Side-chain swaps in a nanobody designed against a DUF5626 domain-containing protein

The target is a DUF5626 domain-containing protein from Lactobacillus crispatus.

Target sequence: MKRTLILLTSAIMSVSSITLINEKSYPTEVIATTTWKKGMPKRLIGNWRHRPDTLEIRKNSVYVMPDNGAAVSKTKRIISRRIKRNQYQYKVFWREGGSYTGKITIKHTKKGMYAVFEGTSYKKMRN

Starting nanobody, numbered sequentially along the chain: QVQLQESGGGLVQSGGSLRLSCAASRNIDSIWMMGWYRQAPGNQRELVASILTSGLKIYVDSVKGRFTISRDIAENTVYLQMNSLNPEDTAVYYCKGFVARRGGLEPYWGKGTQVTVSS

All structures and binding effects described here are computed predictions, not experimental measurements.

Step 1 combines W32→L in the binder's CDR1 with A100→D and L105→I in CDR3. W32 rests against target V64, M65 and P66, L105 meets target A71, and A100 has no steady partner. Introduced together, the swaps are a predicted improvement for binding, and the variant becomes the parent sequence. The pose shifts: L32 grazes target K2, R3 and T4, I105 lies against K2 and R3, and D100 remains free. No single swap can be credited.

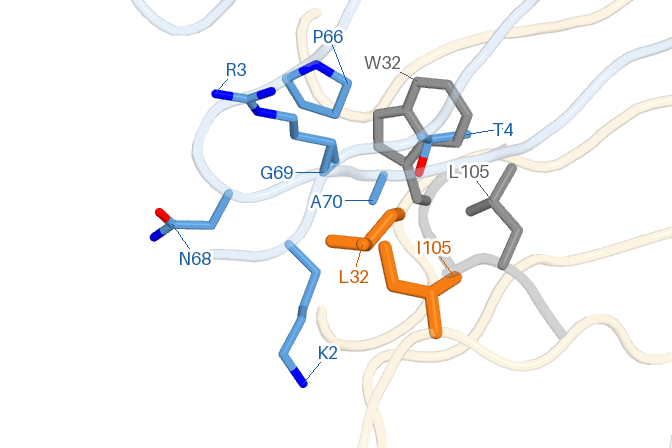
W32→L and L105→I near target K2, R3, T4, P66 and N68 to A70, with old side chains gray, new ones orange and target residues blue. In every panel, a dashed line is a polar contact in that particular model; the text counts only contacts that most of the models share.

Step 2 makes L52→R in CDR2, where the leucine contacts target V64. Evaluated for binding, the swap is predicted to be strongly unfavorable and is discarded. No reliable binding mode emerges, plausibly because a long, charged side chain suits this nonpolar spot poorly.

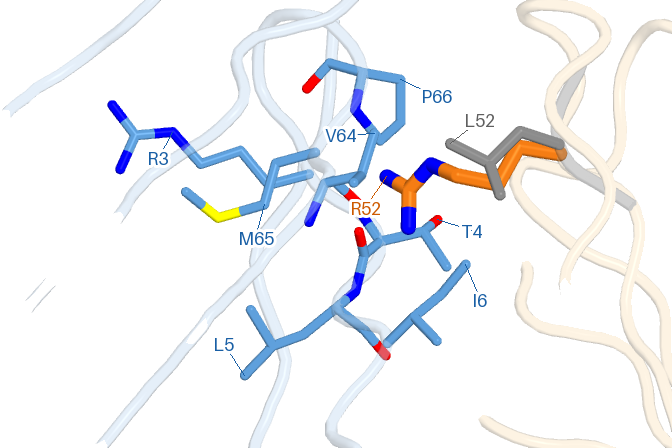
L52→R laid onto the earlier pose, near target R3 to I6 and V64 to P66.

Step 3 pairs L32→Q with L56→W. L32 only brushes target K2 to T4, while L56, in CDR2, sits against target V64 and E118. The pair is predicted to be highly unfavorable for binding and is dropped. W56 adds contact with target F117 and a hydrogen bond to Y122, and Q32 skims N68 and G69. However, the pose moves, and binder I58 and D61 lose their packing against target F117 and S99, respectively. The indole may gain its contacts at its neighbors' expense, although Q32 could also contribute.

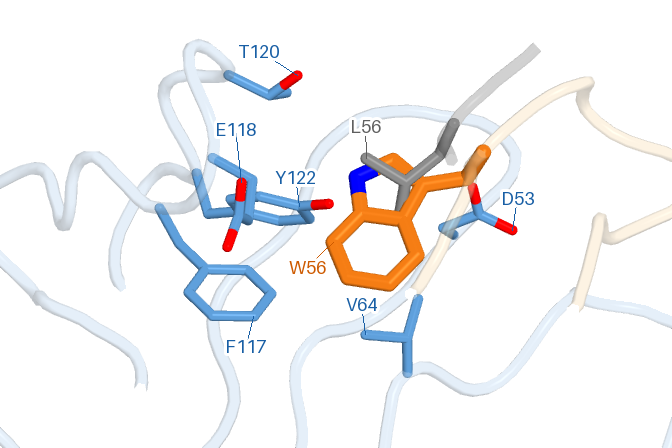
L56→W among target D53, V64, F117, E118, T120 and Y122.

Step 4 tests L32→E alone, again replacing the light contact with target K2 to T4. For predicted binding, the swap is harmful, so L32 stays. E32 meets target N68 and forms a hydrogen bond with it. That bond may not repay the cost of partly removing a carboxylate from water.

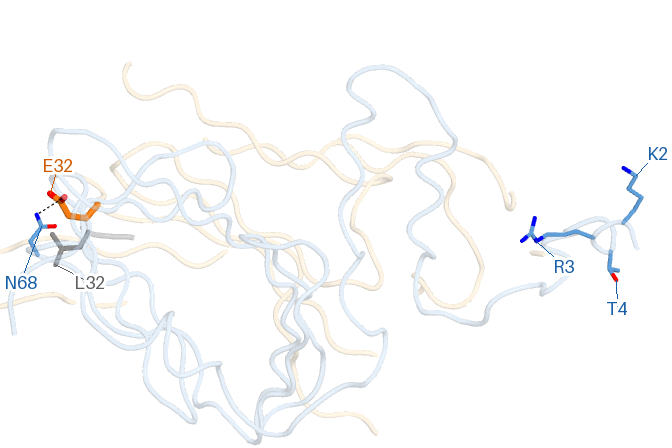
L32→E with target K2, R3, T4 and N68.

Step 5 combines L52→V, D100→N and I105→A. In the parent sequence, L52 contacts target V64, I105 contacts target K2 and R3, and D100 has no regular partner. Following these swaps, predicted binding is sharply reduced, and none is kept. In a shifted pose, V52 has no lasting contact, while N100 and A105 only graze target N68 and A70, respectively. Shortening two hydrophobic side chains probably removes more packing than a new contact between binder M33 and target V72 restores.

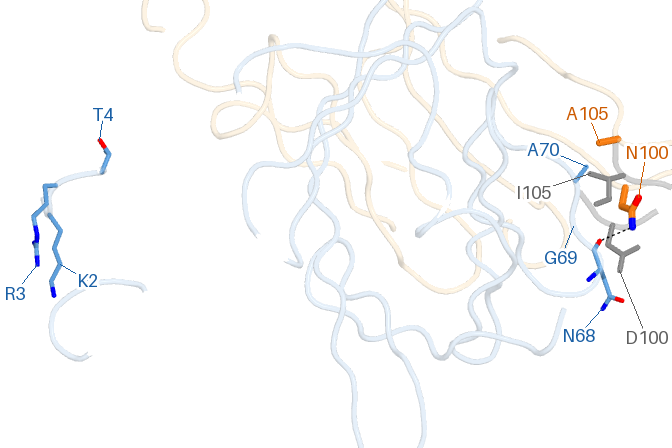
I105→A and D100→N near target K2 to T4 and N68 to A70.

Step 6 makes S50→H at a CDR2 serine that just reaches target I6. The swap seems to leave predicted affinity intact, and the parent sequence stands. H50 makes similarly faint contact with target V72, suggesting room for a ring but little to gain from it.

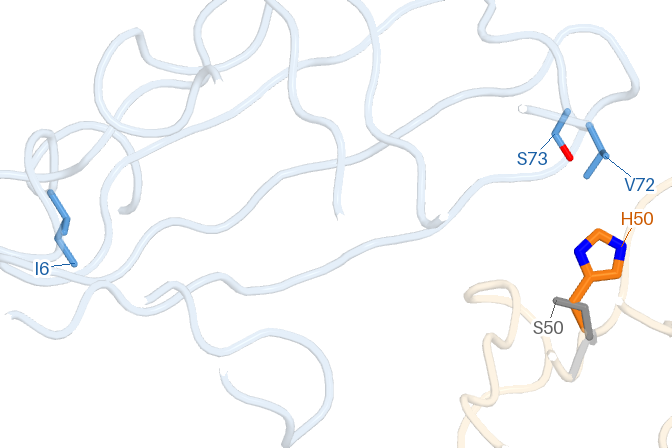
S50→H with target I6, V72 and S73.

Step 7 combines L52→Y, I58→P and D100→E. L52 lies against target V64, I58 in CDR2 lies against target Y100 and F117, and D100 is unengaged. Introduced into this binder, the set is a major predicted setback and is rejected. The complex has no dependable pose. Tyrosine may crowd position 52, and proline may distort the backbone at 58, but their effects cannot be separated.

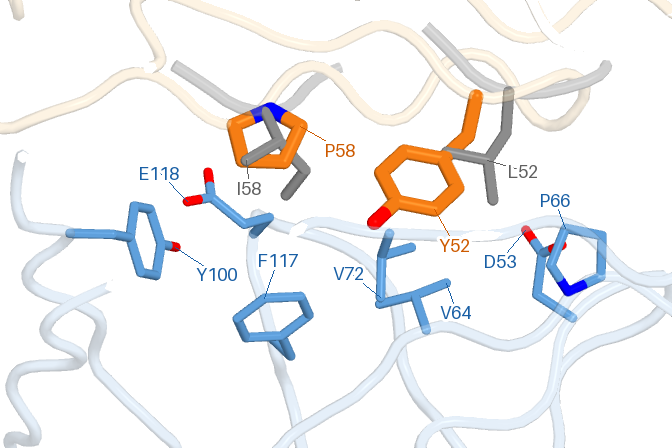
L52→Y and I58→P near target D53, V64, P66, V72, Y100, F117 and E118.

Step 8 makes S54→D in CDR2. The serine nestles against target P52 and hydrogen-bonds to target D53. When the swap is evaluated, the computed call is strongly unfavorable, and S54 is retained. No convincing pose is found. Aspartate replaces a hydrogen-bond donor with a negative charge beside target D53, so repulsion is a likely cause.

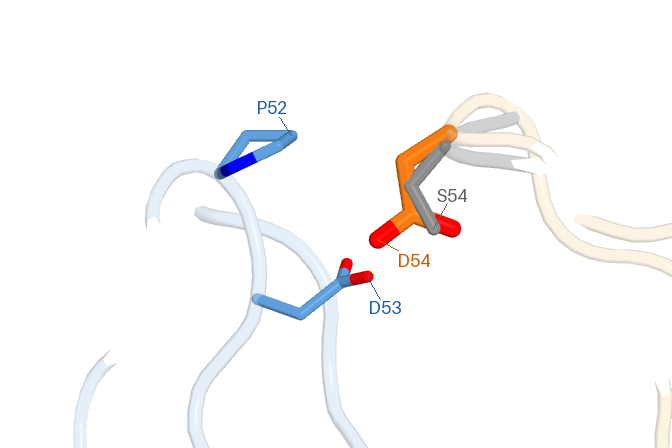
S54→D laid onto the earlier pose, beside target P52 and D53.

Step 9 combines L56→W, Y59→I and G104→V. L56 contacts target V64 and E118, Y59 in CDR2 brushes target Y100, and G104 in CDR3 has no steady contact. The combination is very unfavorable for modelled binding and is set aside. Its placement on the target is uncertain. W56 also appears in step 3, which casts suspicion on bulk here, but neither step isolates it.

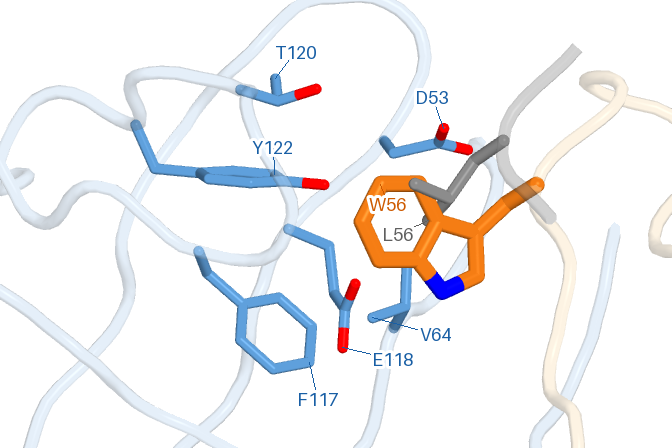
L56→W near target D53, V64, F117, E118, T120 and Y122.

Step 10 tests L52→V alone at the contact with target V64. For binding to the target, the swap is predicted to be harmful, and L52 remains. The pose shifts, bringing binder Y37 against target V72, while V52 leaves V64 and only skims target D53. Together with the arginine result, this suggests that the position needs both leucine's reach and its nonpolar character.

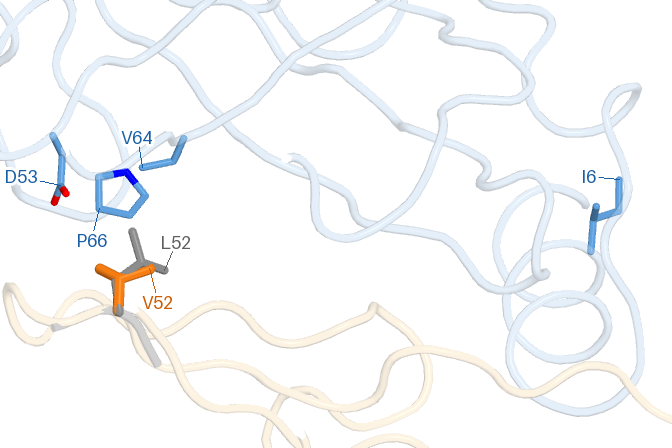
L52→V with target I6, D53, V64 and P66.

Step 11 combines S54→Y, I58→D and D100→R. S54 engages target P52 and D53, I58 contacts target Y100 and F117, and D100 lacks a partner. Following the swaps, expected binding is greatly reduced, and the variant is abandoned. No pose is trustworthy. A large ring at a serine site and a carboxylate against aromatic residues are both plausible causes.

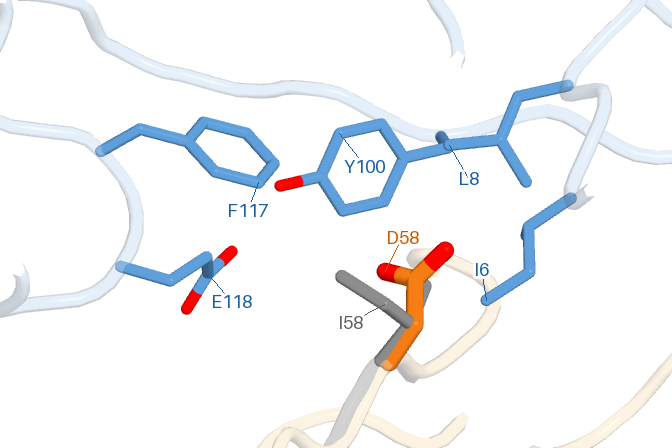
I58→D laid onto the earlier pose, near target I6, L8, Y100, F117 and E118.

Step 12 makes Y59→L, replacing a side chain in marginal contact with target Y100. The swap seems to enhance predicted affinity and enters the parent sequence. L59 touches Y100 just as lightly, so the contacts do not explain the gain.

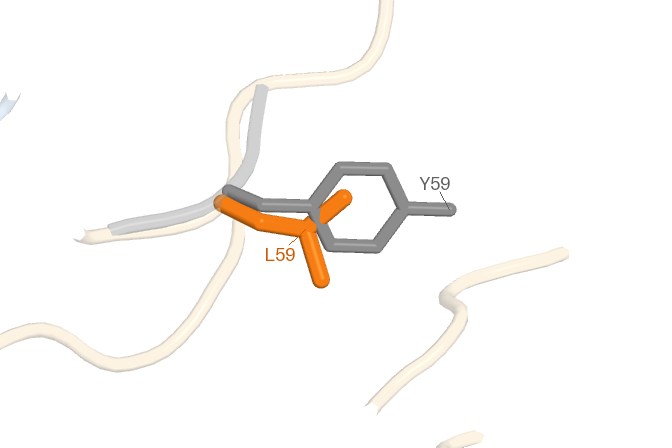
Y59→L, with no target residue close enough to be drawn.

Step 13 makes F98→M in CDR3, where the ring only grazes target V72. Introduced into this binder, methionine is a predicted improvement and is carried forward. The pose adjusts, M98 settles against V72, and binder I105 gains contact with target G69 and A70. A flexible side chain may let CDR3 approach this loop more closely than a rigid ring does.

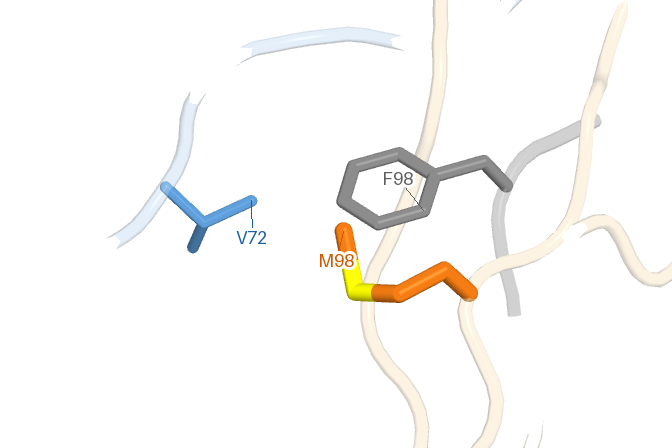
F98→M beside target V72.

Step 14 pairs M98→Q with P107→E, both in CDR3. M98 rests on target V72, and P107 has no consistent contact. Evaluated together, the swaps are predicted to be favorable, and both join the parent sequence. Q98 lies against target A70 and hydrogen-bonds to its backbone, while E107 brushes V72. Binder D100 now hydrogen-bonds to target N68, and binder L52 reaches target P66. Better polar pairing with the loop may explain the gain, though neither swap is tested alone.

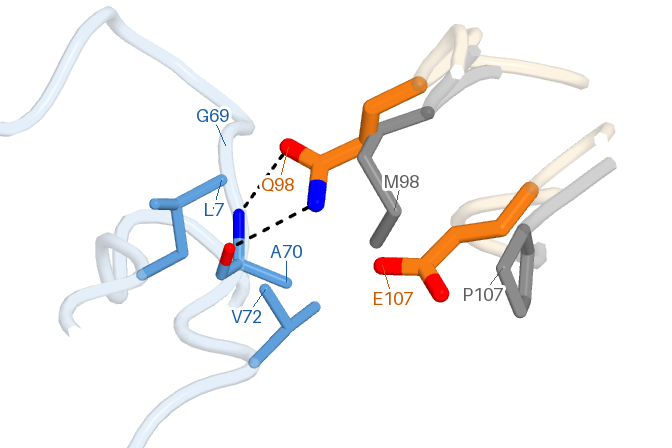
M98→Q and P107→E near target L7, G69, A70 and V72.

Step 15 combines M33→A, I58→L and Q98→E. M33 in CDR1 has no steady contact, I58 meets target Y100 and F117, and Q98 bonds to the target A70 backbone. The set is unfavorable for predicted binding and is not adopted. In a shifted pose, A33 is unengaged, L58 keeps Y100 but loses F117, and E98 leaves A70 to graze target I6 and L7. Binder L52 and I105 also lose target P66 and A70, respectively. Glutamate lacks glutamine's side-chain donor, which could account for the missing backbone bond.

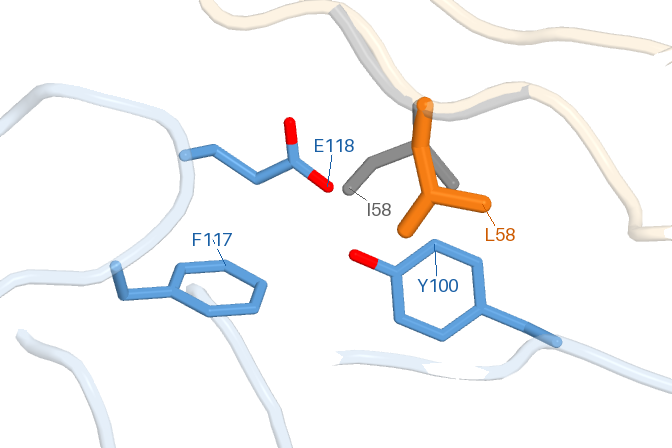
I58→L with target Y100, F117 and E118.

Step 16 makes S54→T at the contact with target P52 and D53. For modelled binding, the swap is harmful, and serine stays. T54 preserves both the packing and the hydrogen bond, but binder L52 loses target P66. The added methyl group may nudge CDR2 out of its preferred fit.

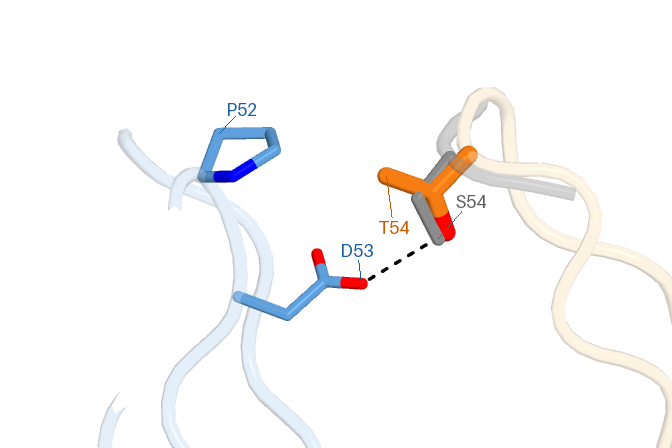
S54→T beside target P52 and D53.

Step 17 makes G104→F at a CDR3 position with no regular target contact. Following the swap, predicted binding is essentially unaltered, and the parent sequence keeps glycine. F104 also finds no steady partner, so its ring probably lies outside the interface.

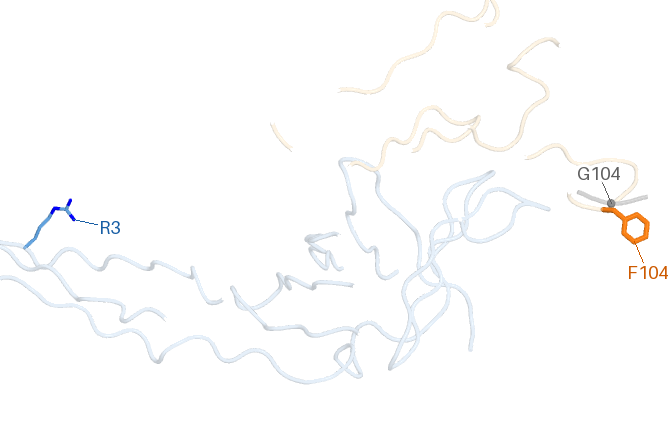
G104→F with target R3.

Step 18 pairs L32→W with S54→T. L32 now skims target P66 to G69, and S54 engages target P52 and D53. The pair seems to diminish predicted affinity and is not kept. W32 rests on P66, T54 retains serine's contacts, binder L56 trades target V64 for F117, and binder D61 gains a salt bridge to target K91. However, binder L52 loses P66 and Q98 loses its bond to target A70. Since T54 is already unfavorable alone, the tryptophan's own effect is unclear.

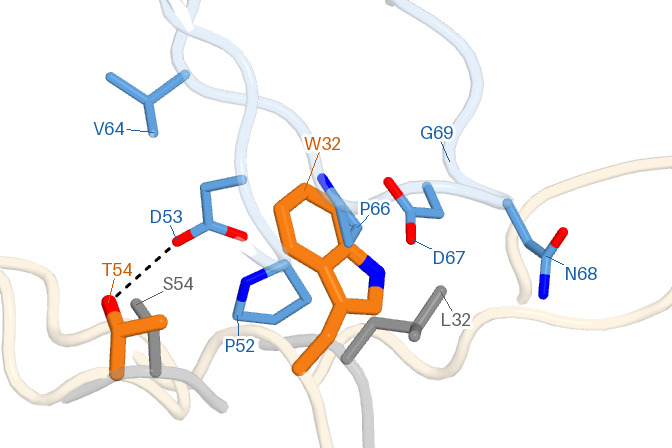
L32→W and S54→T near target P52, D53, V64 and P66 to G69.

The best design is the parent sequence established in step 14, carrying W32→L, Y59→L, F98→Q, A100→D, L105→I and P107→E. It has a confidently modelled interface and is predicted to bind far better than the starting nanobody.

Final sequence: QVQLQESGGGLVQSGGSLRLSCAASRNIDSILMMGWYRQAPGNQRELVASILTSGLKILVDSVKGRFTISRDIAENTVYLQMNSLNPEDTAVYYCKGQVDRRGGIEEYWGKGTQVTVSS

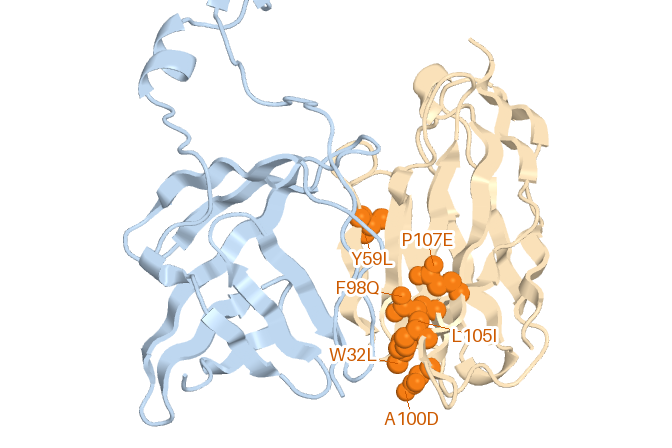
The whole final complex, with the target pale blue, the binder pale orange and side chains that differ from the start as orange spheres.

Against this target, the predictions favor medium-sized aliphatic side chains in CDR2: binder L52 against target P66, L56 against V64, and I58 against Y100 and F117. Position 54 favors serine, a small donor for target D53. The framework also carries the interface, although these positions are never varied. Binder L47 and V60 contact target W94, Q44 meets E96, D61 hydrogen-bonds to S99 and T101, and K64 engages Y100 and the T101 backbone.

In CDR3, the predictions favor polar partners for the target loop, with binder Q98 bonding to the A70 backbone and D100 to N68, supported by I105 against target G69 and A70 and K96 against V72. Leucine is favored over tyrosine at binder position 59, while added bulk at 50 or 104 brings no predicted benefit. The predictions argue against glutamate at 32, arginine or valine at 52, and aspartate or even threonine at 54. Tryptophan at 56 and replacements for I58 also appear best avoided, though that evidence comes only from combined swaps.